Nanobody variants against a Sphingomonas MPN domain-containing protein

The nanobody covers one helix of the target, an MPN domain-containing protein from Sphingomonas, together with the neighbouring strands and loops. This surface mixes leucines and isoleucines with charged side chains.

Target sequence: MIRTRQDALALFAGLDRDGGEAMGIAYLGSERMLLGLRHVAGHSDSVTVPVARIARDAILLGAGAVLIAHNHPDGDTRPSAADLALTRRLAQGLAALDVMLLDHLILGGGEVLSLREQGML

Starting nanobody: EVQLVESGGGLVQPGGSLRLSCAASGFTFSDYAMSWVRQAPGKGLEWIGTILISGSTTYNPSLKSLVTISRDNSKNTLYLQMNSLRAEDTATYYCAALKLGGGIYDDDYKDYWGQGTTVTVSS

The predicted pose of the binder on its target:
């Protein structure tokens, strides 16, 4: 069950092991049960995020919510303009299917920023 | 070539039961999560349930008491048992296969869908 920020951090703990930017995608069912996990290797930006593929996974798994996280290798957890645009596009695409983008977490240097807590989601 | 072929649809009376089958070929069946999804005439897709490679199942809460999903990896076959059928269960029923745990851009990321089997519940 993914109920807390610490649960989410444990889920995405390995994102930075290859030294580059990577994104994790968690598909959540009722009571925030983890239904499946996927990764996007390399740098993500607003034009390359596979919204359609995330949506198909969510439909096939019956996910009511999606949680994403990515790391900033430089340790700065502040979101870029590209991070915000990606988040908006994904949230809008999932909302059309009654799937909530629960949060977008940015990891860096042992720190975490939640876009939802920052009012950016 | 990957194939998913649903069968067992047809006309059934209200209150009846029906078991649908999905025969899979062209991929390693035991490595895939399998789902049932249906589409009533003029409506969107409705997820019924998913069986994971572990054998664990999850169901649409509104259907949970009426359906059971199982798989037989030795026969490469997914099953959907439906009970107490009603007119609103009239739909085309699809099976789908999804390999999880990998990268979303990996070569083996691909969901596969059958062509569907039609169930009509009518008195």
């Amino acid at each position: 069950m993914i109920r807390t920020r610490q649960d989410a951090l444990a889920l995405f703990a390995g994102l930075d092991r290859d030294g580059g930017e990577a994104m994790g995608i968690a598909y959540l069912g009722s009571e925030r049960m983890l239904l499946g996990l996927r990764h996007v290797a390399g740098h993500s930006d607003s034009v390359t995020v596979p919204v359609a593929r995330i949506a198909r996974d969510a439909i096939l798994l019956g996910a009511g919510a999606v949680l994403i996280a990515h790391n900033h290798p430089d340790g700065d957890t502040r979101p870029s303009a590209a991070d915000l645009a990606l988040t908006r596009r994904l949230a809008q695409g999932l909302a059309a299917l009654d799937v909530m983008l629960l949060d977008h977490l940015i990891l860096g240097g042992g720190e975490v920023l939640s876009l939802r807590e920052q009012g950016m989601l | 070539e990957v194939q998913l072929v649903e069968s067992g649809g047809g006309l059934v009376q209200p209150g009846g039961s029906l078991r649908l089958s999905c025969a899979a070929s062209g991929f390693t069946f035991s490595d895939y999560a399998m789902s049932w999804v249906r589409q009533a005439p003029g409506k969107g897709l409705e997820w019924i349930g998913t069986i994971l490679i572990s054998g664990s199942t999850t169901y649409n809460p509104s259907l949970k008491s009426l359906v059971t999903i199982s798989r037989d990896n030795s026969k490469n076959t997914l099953y959907l048992q439906m009970n107490s059928l009603r007119a609103e269960d009239t739909a085309t029923y699809y099976c789908a296969a999804l390999k999880l745990g990998g990268g979303i851009y990996d070569d083996d990321y691909k969901d596969y869908w059958g062509q569907g089997t039609t169930v009509t519940v009518s008195s």

All structures and outcomes here are computed rather than measured, and real binding may differ. Residues are numbered sequentially along each chain, not by an antibody scheme, and every edit is to the binder.

1. Q: In CDR3, Lys99 hydrogen-bonds through its backbone to target Arg38. What does Lys99Tyr do?

A: It is predicted to strengthen binding over the start, and is kept. The backbone bond persists and binder Gly102 gains one to Arg38, while backbone bonds to target Leu37 and His39 are lost. These contacts do not clearly explain the gain, though removing a positive charge near an arginine may help.

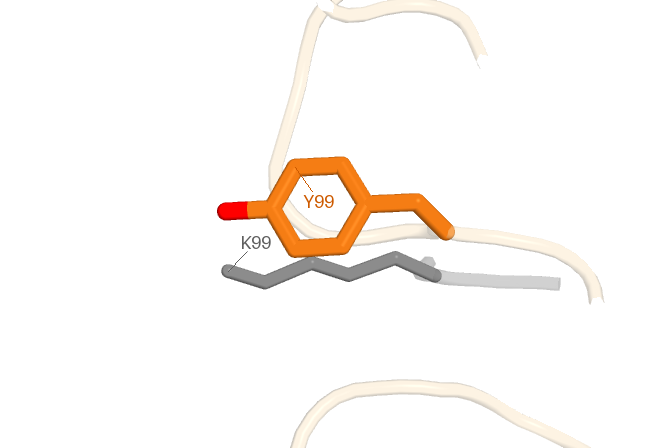
Lys99Tyr, with the old side chain gray and the new one orange; target residues, blue in close-ups, are too distant to appear here. Dashes in these pictures mark polar contacts in a single prediction; only those that persist from model to model count as bonds in the text.

2. Q: Tyr109 in CDR3 lies against target Arg38, Arg53 and Asp57, hydrogen-bonding to Asp57 and the Arg53 backbone. How does Tyr109Phe compare?

A: Predicted binding is much weaker than for the best design so far. The ring still meets both arginines, but both hydrogen bonds vanish, suggesting that the hydroxyl anchors the loop to the helix.

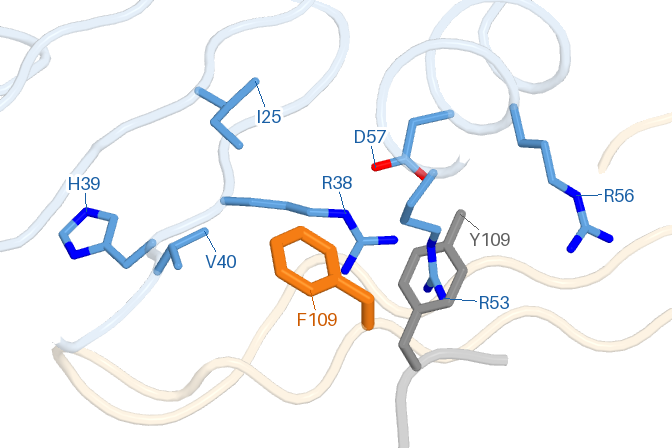
Tyr109Phe among target residues including Arg38, Arg53 and Asp57.

3. Q: Leu100 in CDR3 rests against target Leu61. What follows from Leu100Tyr?

A: The edit is expected to reduce affinity sharply. No reliable bound arrangement emerges, so contacts offer no explanation; the larger ring may fit poorly beside Leu61.

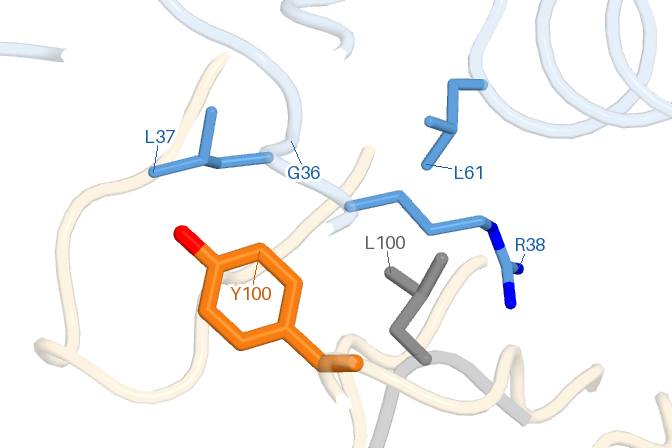
Leu100Tyr with target Gly36, Leu37, Arg38 and Leu61.

4. Q: What about Leu100Gly, at that same contact with target Leu61?

A: This variant is expected to be a far weaker binder, and its placement is uncertain. Glycine offers no side chain to bury, so the site probably needs a nonpolar group of about leucine's size.

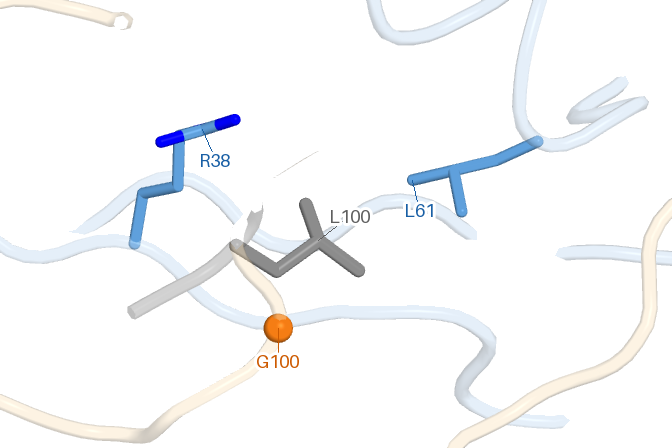
Leu100Gly with target Arg38 and Leu61.

5. Q: Tyr109Leu replaces the tyrosine that bonds to target Arg53 and Asp57. How does it fare?

A: It is predicted to weaken binding greatly. The complex cannot be modelled with confidence, but leucine has neither a hydroxyl nor a flat ring, and likely suits this charged patch poorly.

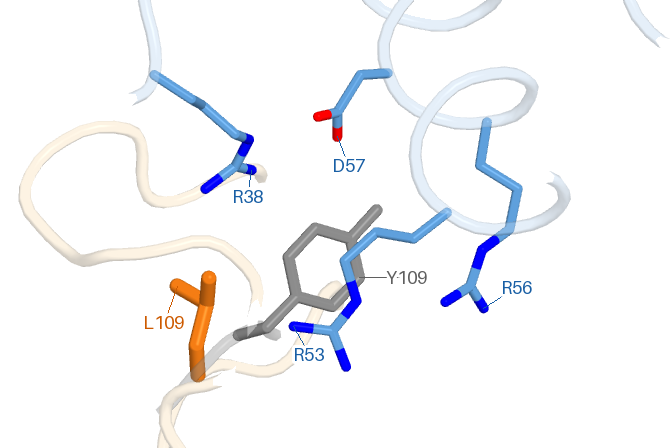
Tyr109Leu with target Arg38, Arg53, Arg56 and Asp57.

6. Q: Leu98 in CDR3 touches target Asp57, Leu60 and Leu61. What is the effect of Leu98Lys?

A: Predicted binding is far weaker, with no dependable geometry to inspect. Lysine could in principle pair with Asp57, but burying its charge beside the leucines probably costs more.

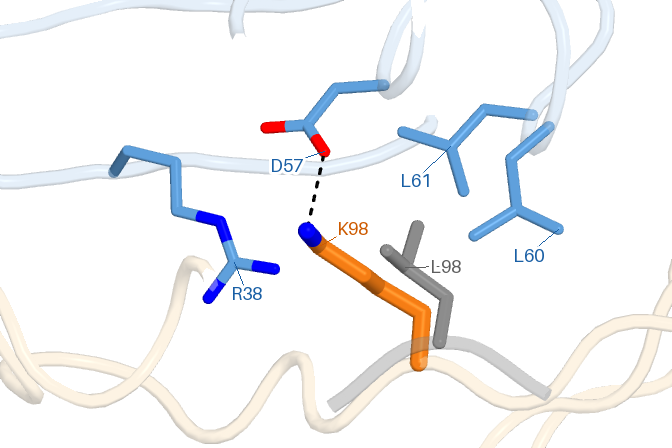
Leu98Lys with target Arg38, Asp57, Leu60 and Leu61.

7. Q: What happens with Tyr109Arg, where the tyrosine sits among target Arg38, Arg53 and Asp57?

A: A much weaker binder is expected, and its position on the target is unresolved. The target's arginines may repel the added charge, and like the other replacements, arginine lacks tyrosine's combination of ring and hydroxyl.

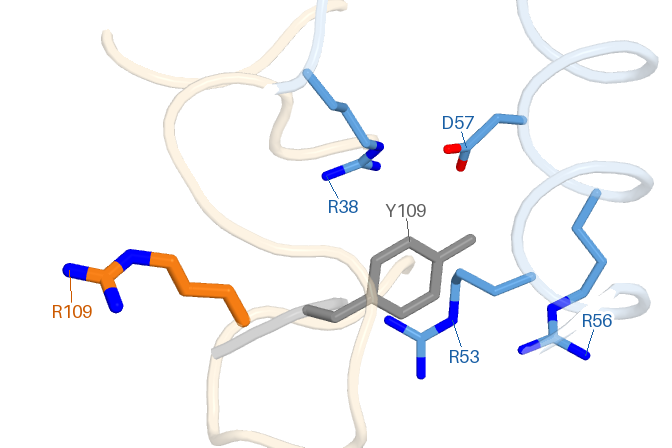
Tyr109Arg with target Arg38, Arg53, Arg56 and Asp57.

8. Q: Tyr105 in CDR3 contacts target Val40, Thr48 and Pro50, and hydrogen-bonds to the backbone of Thr48 and Val49. What does Tyr105Gly do?

A: It is expected to reduce affinity. Glycine only grazes target Ala41, and binder Leu98, Gly102 and Ile104 also lose contacts. Added backbone flexibility may unsettle the loop.

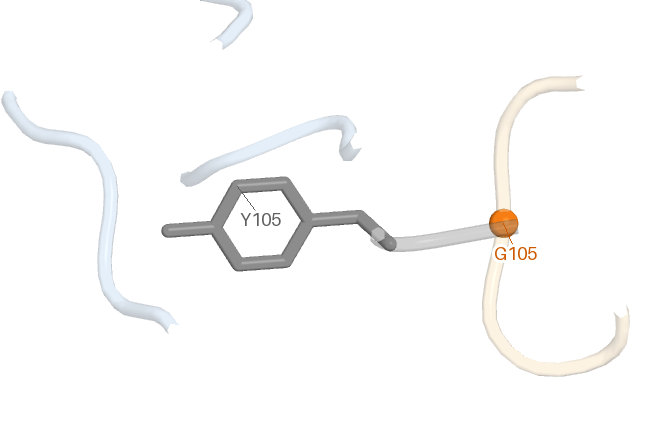
Tyr105Gly, with the earlier binder overlaid on the new pose and no target residue near enough to draw.

9. Q: Leu52 in CDR2 just brushes target Leu35. How does Leu52Tyr compare?

A: It is expected to enhance affinity, and joins Lys99Tyr in the best design so far. Tyr52 lies against target Leu35 and Leu61 and hydrogen-bonds to the Leu35 backbone. Its longer reach probably fills space that leucine leaves open.

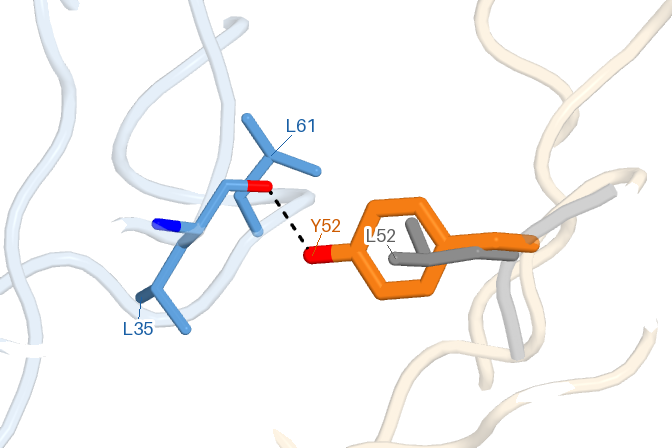
Leu52Tyr with target Leu35 and Leu61.

10. Q: Binder Tyr105 still touches target Val40, Thr48 and Pro50. What comes of Tyr105Ile?

A: Predicted binding is much weaker. The nanobody shifts, placing Ile105 against target Tyr27, Arg38 and Asp57, while binder Tyr52 loses its hydrogen bond and its contact with target Leu61. Branching next to the backbone may favor a different loop shape.

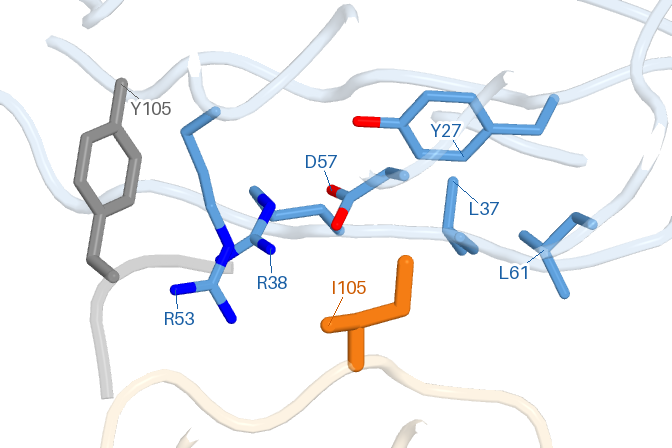
Tyr105Ile, with the earlier binder overlaid on the new pose, near target Tyr27, Leu37, Arg38 and Asp57.

11. Q: Asp111 in CDR3 forms a salt bridge with target Arg56. What does Asp111Ala change?

A: The edit is predicted to weaken binding. Alanine touches Arg56 but cannot pair with its charge, the nanobody moves, and binder Gly102 and Ile104 lose their hold on target Arg38. The salt bridge likely helps position the loop.

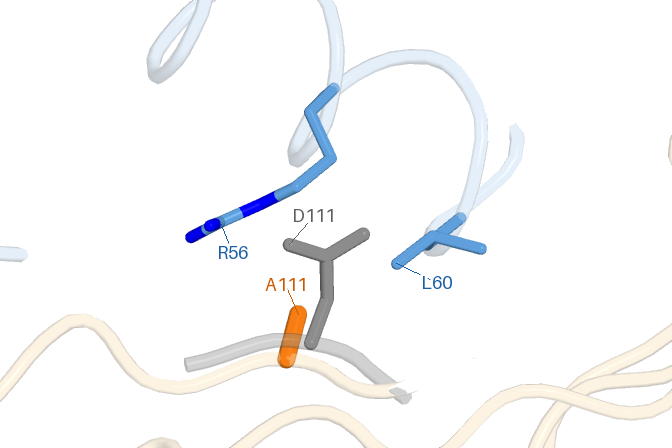
Asp111Ala with target Arg56 and Leu60.

12. Q: Binder Leu100 now shares target Leu61 with binder Tyr52. How does Leu100Gly fare in this setting?

A: Again a far weaker binder is expected, and no trustworthy bound structure results. Tyr52 apparently cannot stand in for the leucine.

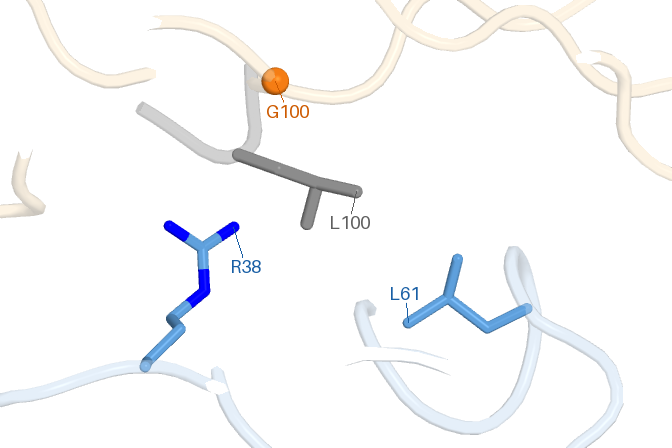
Leu100Gly overlaid on the earlier design's pose, with target Arg38 and Leu61.

13. Q: Binder Tyr99 meets target Arg38 through a backbone hydrogen bond. What about Tyr99Gln?

A: Predicted binding is weaker. That bond survives, but binder Leu98 parts from target Asp57, and binder Gly102 from Arg38. With tyrosine favored over both lysine and glutamine, the ring may act indirectly by shaping CDR3.

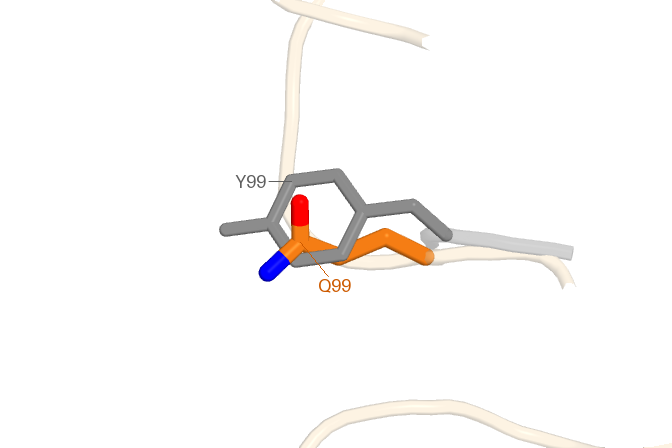
Tyr99Gln, with no target residue close enough to show.

14. Q: Tyr105Ala replaces the side chain that touches target Val40, Thr48 and Pro50 and bonds to the Thr48 backbone. What is the result?

A: This variant is expected to be a stronger binder and becomes the best design so far. Alanine retains only the Pro50 contact, so contacts alone do not explain the gain. It may suit the loop's shape by avoiding glycine's flexibility, isoleucine's branching and tyrosine's bulk.

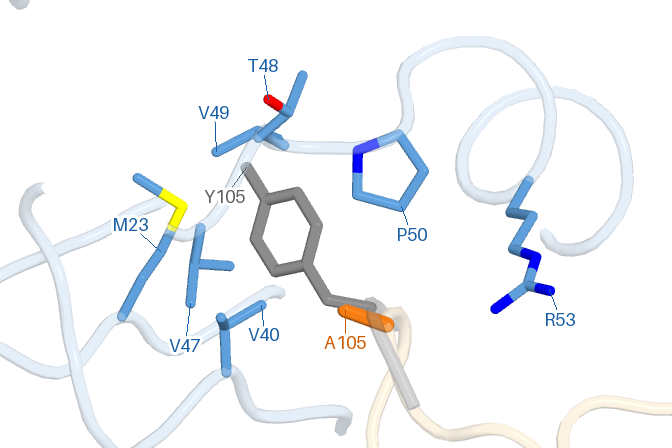
Tyr105Ala among target residues including Val40, Thr48 and Pro50.

15. Q: Gly103 in CDR3 makes only glancing contact with target Arg38 and His39. What does Gly103Lys do?

A: It is expected to reduce affinity. Lysine forms a salt bridge with target Asp18 and touches His39 and Ala41, but the nanobody is repositioned and its Thr58, Gly102 and Ile104 lose existing contacts. The new interactions, here and elsewhere, seemingly fail to offset the rearrangement.

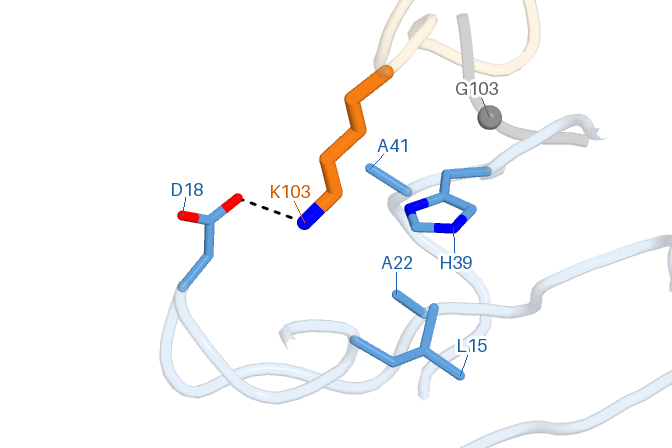
Gly103Lys, with the earlier binder overlaid on the new pose, near target Asp18, His39 and Ala41.

The best design overall carries Leu52Tyr + Lys99Tyr + Tyr105Ala, and its predicted binding is far stronger than the start's, with a confidently modelled interface.

Final nanobody: EVQLVESGGGLVQPGGSLRLSCAASGFTFSDYAMSWVRQAPGKGLEWIGTIYISGSTTYNPSLKSLVTISRDNSKNTLYLQMNSLRAEDTATYYCAALYLGGGIADDDYKDYWGQGTTVTVSS

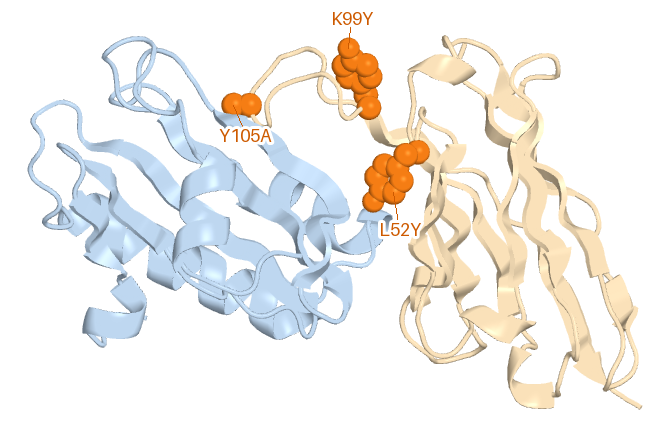
The final complex, with the target pale blue, the binder pale orange and the side chains that differ from the start as orange spheres.

The predictions favor a binder that covers target Leu60 and Leu61 with nonpolar groups: leucines at binder positions 98 and 100, and a tyrosine at 52 that also reaches target Leu35. The charged part of the helix calls for polar partners, with binder Tyr109 bonding to target Asp57 and the Arg53 backbone, and binder Asp111 pairing with target Arg56. Binder Ser35, Trp47, Thr50, Ala96 and Trp113 surround target Leu60, and binder Ile104 lodges between helix and strands, though no variant tests these residues.

Elsewhere in CDR3, the predictions favor tyrosine at 99, glycine at 103 and alanine at 105, probably for loop shape. They argue against lysine at 98 or 103, glycine or tyrosine at 100, glycine or isoleucine at 105, and giving up the hydroxyl at 109 or the negative charge at 111.